# Fitting a minibinder to a YfiR family protein

This site on a YfiR family protein from Gammaproteobacteria mixes greasy helical surfaces with positively charged lysines and an arginine. A binder has to cover the former while leaving the latter access to water or a polar partner. Here a 77-residue minibinder takes on that problem, with each step making swaps in the current lead, the best design so far. Every structure and binding effect is computed, and none is measured.

Target sequence: MILLLCSPPLAADDFANEYKIKAGYLYNFTKFITWPEHDATTFNLCILGSDPFGILIDAIEKKTVKDRPIRVLRLNGFDQKIHCHIIFTGTAEGRVKNLTSQHGSIKTLTVGESQDFAAQGGMIGFVNREGRIKLQINPDAIRQGGLKISAKLLEVAEILRSTGHE

Starting binder: QKIFTVEEIREKARKVPGKLPKLFERFLKARKKYLKSGSEEDREEFADAMLDLVAEFAAVPESKVGASLEEFFKTFQ

This is the structural model for those sequences.
Amino acid sequence: MILLLCSPPLAADDFANEYKIKAGYLYNFTKFITWPEHDATTFNLCILGSDPFGILIDAIEKKTVKDRPIRVLRLNGFDQKIHCHIIFTGTAEGRVKNLTSQHGSIKTLTVGESQDFAAQGGMIGFVNREGRIKLQINPDAIRQGGLKISAKLLEVAEILRSTGHE
Amino acid sequence: QKIFTVEEIREKARKVPGKLPKLFERFLKARKKYLKSGSEEDREEFADAMLDLVAEFAAVPESKVGASLEEFFKTFQ
């Protein structure tokens, strides 16, 4: 039982590099995507289901989006009373419409890490390309969701186009 | 596969316009302090500095930096 004798990883090495990168991307989205004006007092980053980030993403609560403090909300399931500006999910299941906020004036950015998340109607998917995490972005889905995305973020992303393109 | 030295990464960050050089130095300082102290306050500052750095790094094309985020974090595992 050699595995039972292994020392746990050192504290600085406990942060999975994948989720360091993805946490930074979630913060990046708050800087480069614009939500329509609303009266919410916080900017809500919702993690639906398993939380792979742990304390890495908690540091985002020290930051603001247009003077609103960011709040990390950890959800076990869909709750119609929770207003999310971002929903992150690790699940490959379901349609992205089941991830949207129930509050009509608050628009939701959907983010997934399944390889086909954006292709199945999600807004932003984390995809693996040759061992590197890349963004796959559907700009039409973002626009239809009432959000605006900076050209700076599009410059570093794979663009998925849902309309005909030669 | 490629593992850069800290100085190589510093040089790459210096060549990018904007906040990346300052955020990289803040990250190095916060990481060193946390690895030495292990305190909760230093861990929170390290996580905060790391989020700022990665968010800025992610906004710059890899060709302009000369490294990916994955290559960067191999140096700091």
């Amino acid at each position: 039982m050699i595995l039972l004798l292994c020392s746990p990883p050192l504290a600085a090495d406990d942060f999975a590099n994948e989720y360091k990168i993805k946490a930074g991307y979630l913060y990046n989205f708050t800087k480069f995507i614009t939500w329509p004006e609303h009266d919410a007092t916080t900017f809500n980053l919702c993690i639906l289901g398993s939380d792979p980030f742990g304390i890495l993403i908690d540091a985002i609560e020290k930051k603001t989006v247009k003077d609103r403090p960011i709040r990390v909300l950890r959800l076990n399931g869909f709750d119609q009373k929770i207003h999310c500006h971002i929903i992150f999910t690790g699940t490959a299941e379901g349609r992205v419409k089941n991830l949207t906020s129930q509050h009509g004036s608050i628009k939701t950015l959907t983010v997934g890490e399944s390889q086909d998340f954006a292709a199945q109607g999600g807004m932003i998917g984390f995809v693996n390309r040759e061992g590197r995490i890349k963004l796959q972005i559907n700009p039409d889905a973002i626009r239809q969701g009432g959000l605006k995305i900076s050209a700076k973020l599009l410059e570093v992303a794979e663009i998925l186009r849902s309309t005909g393109h030669e | 596969q490629k593992i850069f030295t800290v100085e190589e990464i510093r040089e790459k960050a210096r060549k990018v316009p904007g906040k990346l050089p300052k955020l990289f130095e803040r990250f190095l300082k916060a990481r060193k302090k946390y690895l030495k102290s292990g305190s909760e306050e230093d861990r929170e500052e390290f996580a905060d500095a790391m989020l700022d750095l990665v968010a800025e790094f992610a906004a710059v094309p890899e060709s302009k930096v000369g490294a990916s985020l994955e290559e960067f974090f191999k140096t700091f595992q």

## V60I

True or false: the V60I variant binds less tightly than the starting design. False; it is predicted to bind more tightly, and becomes the current lead.

This binder loop residue only grazes target Val156, whether valine or isoleucine. Binder Lys19 also ends up near the like-charged target Lys31. Neither observation explains the gain.

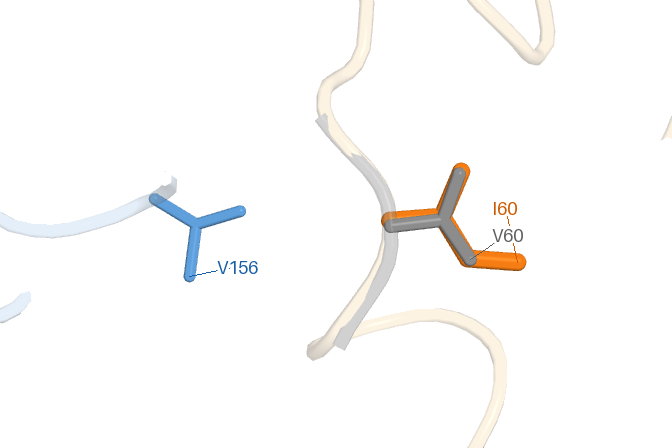
V60I beside target Val156, with the old side chain gray, the new one orange and the target blue. Each close-up shows one of several predicted models, with close polar atoms joined by dashes; the description keeps to bonds found in a majority of the models.

## A13F

Does A13F weaken or strengthen binding? It strengthens predicted binding, and the swap is kept.

Neither residue, in the binder's first helix, touches the target consistently. Binder Lys19 leaves target Lys31, while binder Glu44 loses its salt bridge to target Lys62. Any benefit is presumably indirect.

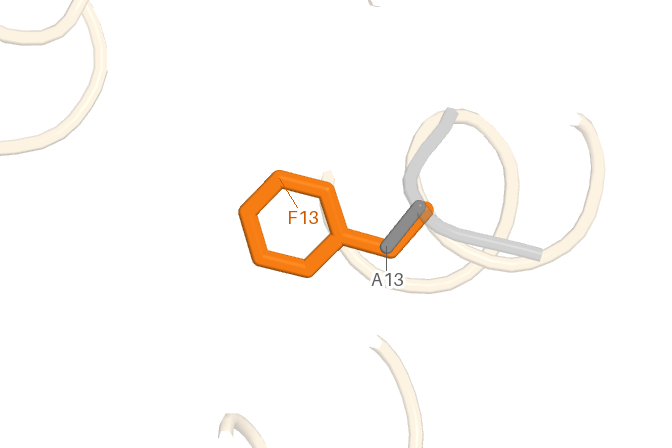
A13F, with no target residue near enough to draw.

## L51K

Is binding lost with L51K? Yes, predicted binding declines sharply, so leucine stays.

Leu51, in the binder's third helix, nestles against target Ala23, Tyr27, Ala59 and Ile60. With lysine, the binder cannot be placed reliably. Burying a charge in this hydrophobic patch is the likely cost.

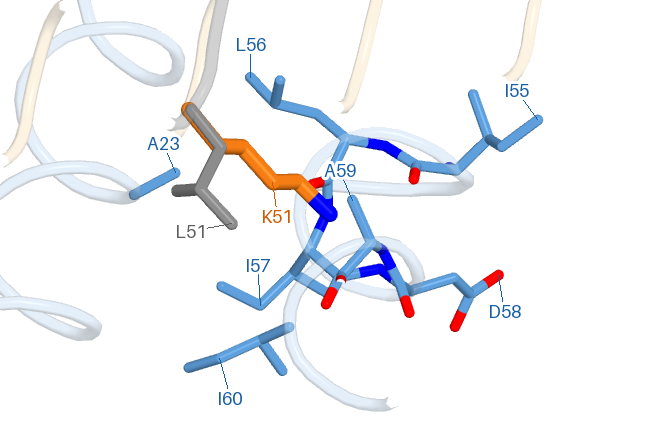
L51K laid onto the earlier pose, near target Ala23 and the stretch from Ile55 to Ile60.

## A47T

Does A47T make the binder stickier? No, it is modelled as about equally sticky, and is not kept.

In the third helix, binder Ala47 touches target Phe15, whereas threonine meets target Leu56 and Ala59. Binder Glu44 regains its salt bridge, but binder Met50 loses touch with Phe15. The exchanges appear to cancel.

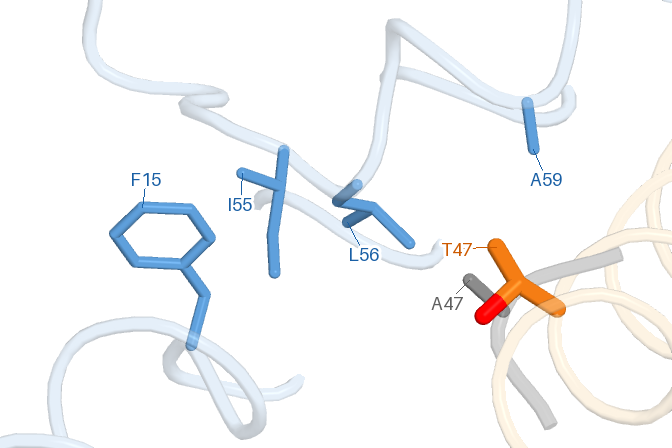
A47T among target Phe15, Ile55, Leu56 and Ala59.

## M50E and E62M

True or false: with M50E and E62M, the binder holds less tightly than the current lead. False; computed binding is tighter, and both swaps carry forward.

Binder Met50, in the third helix, lies against target Phe15, Lys20 and Leu56. Glutamate keeps only Lys20, but adds a salt bridge to it. In the binder's loop, Met62 still touches target Arg132 but gives up salt bridges to it and Lys134. Binder Arg43 and Val54 also lose some packing. The new charge pair could explain the gain, though this step alone cannot separate the swaps.

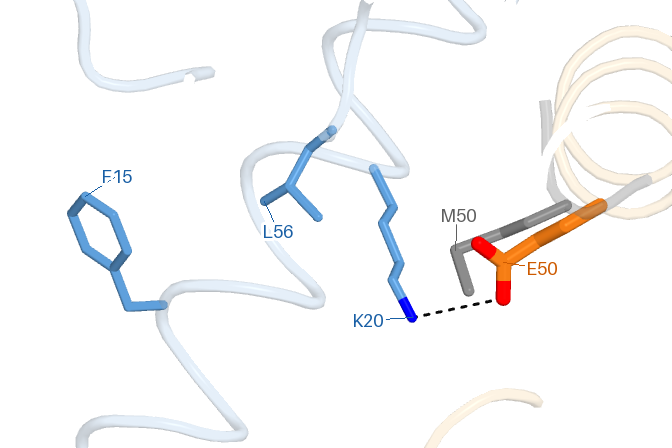
M50E with target Phe15, Lys20 and Leu56.

## L69W

Does L69W weaken or strengthen binding? It weakens it in the prediction, and is dropped.

Both side chains, in the binder's fourth helix, rest on target Ile21. Tryptophan finds no new partner, and its bulk may be harder to accommodate.

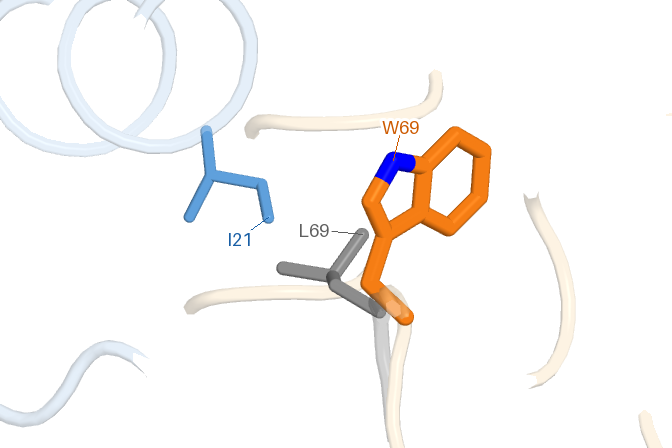
L69W against target Ile21.

## E50R

Is binding lost with E50R? Yes, computed binding falls steeply, and glutamate stays.

The salt bridge to target Lys20 gives way to two neighboring positive charges, which probably repel. Among other shifts, binder Phe73 loses contact with target Asn17 and Lys20.

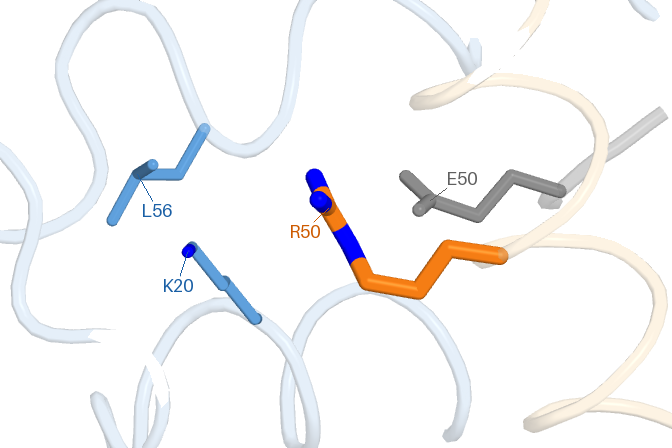
E50R near target Lys20 and Leu56.

## V54F and E70D

Do V54F and E70D make the binder stickier? No, it is predicted to be far less sticky, and neither is kept.

In the third helix, binder Val54 only brushes target Lys20, Ile21 and Gly24, while phenylalanine presses on the first two. In the fourth helix, shortening binder Glu70 preserves its hydrogen bond to the backbone of target Ile133 but loses contact with Arg132. Binder Phe73 also comes off Lys20 and Ile21. Crowding, shorter reach or both could be responsible.

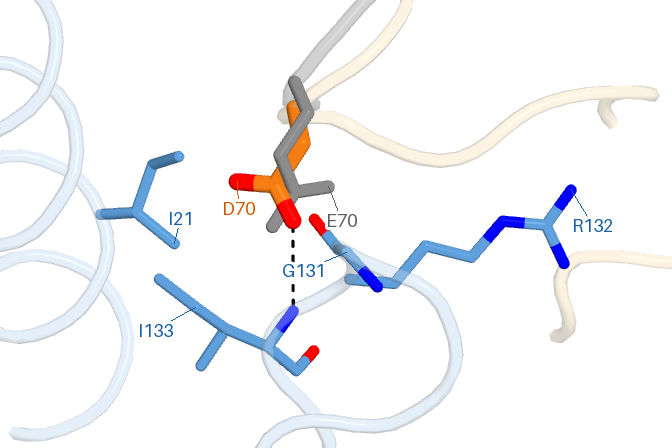
E70D with target Ile21, Gly131, Arg132 and Ile133.

## E50W

True or false: the E50W variant binds less tightly than the current lead. True; modelled binding is much weaker, and the lead stands.

Tryptophan touches target Phe15 and Lys20 and hydrogen-bonds to the lysine's backbone, but cannot form a salt bridge. Binder Leu51 also loses target Tyr27. As with arginine, the result suggests that bulk is no substitute for negative charge here.

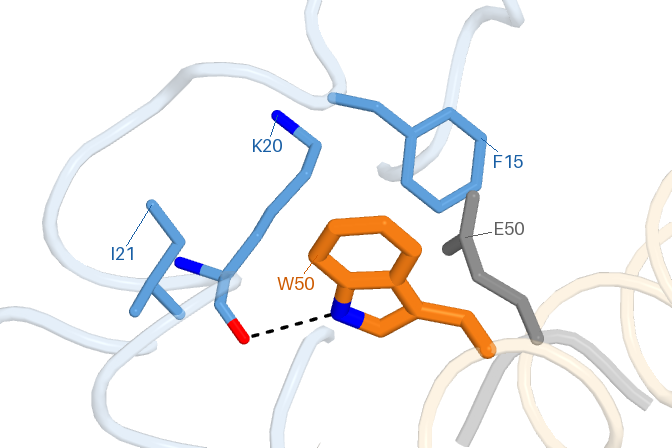
E50W beside target Phe15, Lys20 and Ile21.

## M62E

Does M62E weaken or strengthen binding? Neither; predicted binding is steady, and Met62 remains.

Restoring the binder's original glutamate restores salt bridges to target Arg132 and Lys134, perhaps with little net benefit because water competes for these charges. This variant also isolates M50E, pointing to it as the source of the earlier pair's gain.

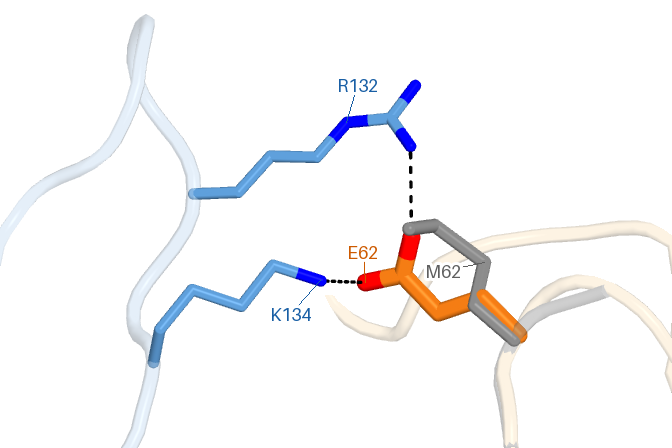
M62E with target Arg132 and Lys134.

## L69I

Is binding lost with L69I? No, it is expected to hold about level, and the lead keeps leucine.

Isoleucine leans on target Ile21 just as leucine does. Set beside the tryptophan result, this suggests that a medium-sized hydrophobic side chain fits, whichever way it branches.

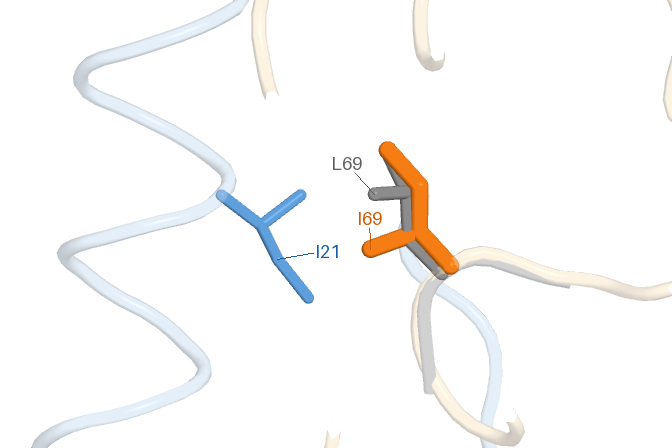
L69I against target Ile21.

## A55Q

Does A55Q make the binder stickier? No, it is computed to be about equally sticky, so alanine stays.

Binder Ala55, in the third helix, touches target Gly24 and Tyr27, and its backbone hydrogen-bonds to Asn28. Glutamine keeps that bond, adds another to Asn28 and reaches target Lys31, but leaves Gly24. The extra bond may only repay the cost of stripping water from the amide.

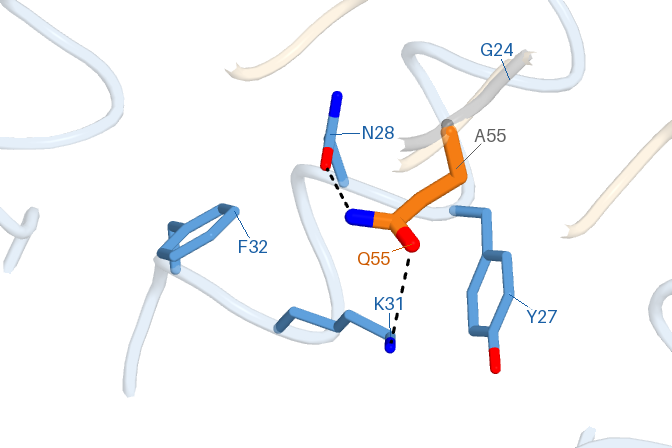
A55Q among target Gly24, Tyr27, Asn28, Lys31 and Phe32.

## L51M

True or false: the L51M variant binds less tightly than the current lead. False; predicted binding is roughly equal, and the lead is unchanged.

Methionine retains leucine's partners and also reaches target Ile57 and Lys63. Unlike lysine it is uncharged, which probably explains why this greasy patch accepts it.

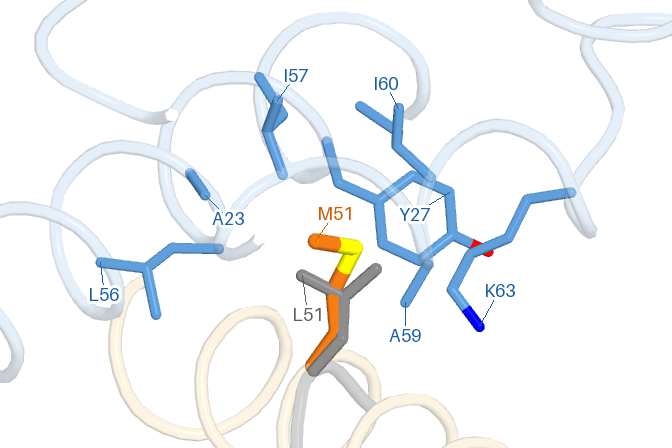
L51M with target residues including Ala23, Tyr27, Ile57, Ala59, Ile60 and Lys63.

## E70R and E71Q

Do E70R and E71Q weaken or strengthen binding? They greatly weaken modelled binding, and both are discarded.

Binder Glu70 touches target Ile21 and Arg132 and hydrogen-bonds to the Ile133 backbone, while its neighbor Glu71 forms a salt bridge with Arg132. Neither replacement makes a lasting contact, and the binder shifts, losing further packing. Removing two acids and adding a positive charge beside an arginine is a plausible cause, though each swap's share is unknown.

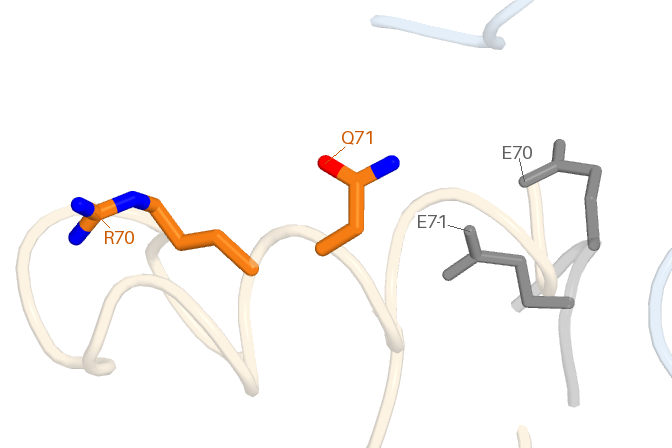
E70R and E71Q, with the old binder laid onto the new pose and no target residue near enough to draw.

## V54Q and K64H

Is binding lost with V54Q and K64H? Yes, predicted binding drops heavily, and neither carries forward.

Binder Gln54 settles against target Lys20, placing a polar group where valine sat lightly. In the binder's loop, His64 loses the salt bridge that lysine makes to target Glu155. Binder Phe73 also slips off target Asn17 and Lys20. Either swap, or both, could be at fault.

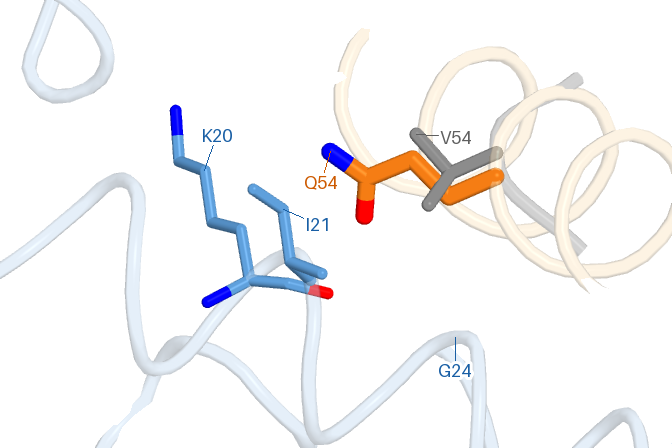
V54Q near target Lys20, Ile21 and Gly24.

## The resulting design

The best design carries A13F, M50E, V60I and E62M. It is predicted to bind far better than the start, with a confidently modelled interface.

Final binder: QKIFTVEEIREKFRKVPGKLPKLFERFLKARKKYLKSGSEEDREEFADAELDLVAEFAAIPMSKVGASLEEFFKTFQ

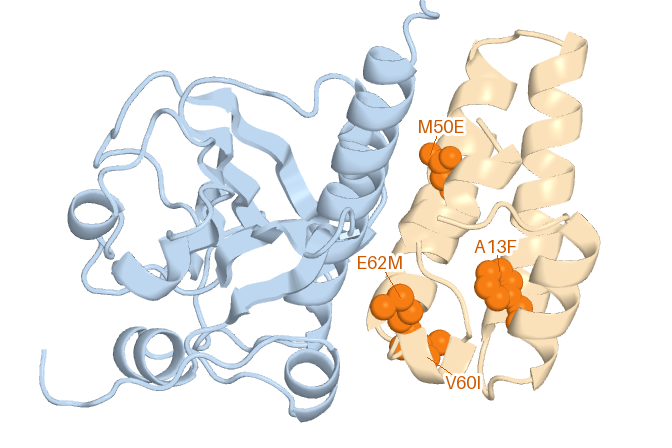
The final complex, with the target pale blue, the binder pale orange and the changed side chains as orange spheres.

## What this target wants

The predictions favor a hydrophobic center flanked by matched charges. Binder position 51 suits leucine or methionine, against target Ala23, Tyr27, Ala59 and Ile60. Position 69 suits leucine or isoleucine, against target Ile21. At position 50, glutamate facing target Lys20 is the best option tried.

They also favor keeping binder Glu70 and Glu71 by target Arg132, binder Lys64 by target Glu155, and a compact Val54 on the binder, although that evidence comes only from paired swaps. Binder Phe13 and Ile60 help for unclear reasons, while positions 47, 55 and 62 tolerate the alternatives tried.

The changes to avoid are lysine at binder position 51, arginine or tryptophan at 50, and a bulky ring at 69. On this surface, predicted binding seems to depend more on matching charge and size than on adding contacts.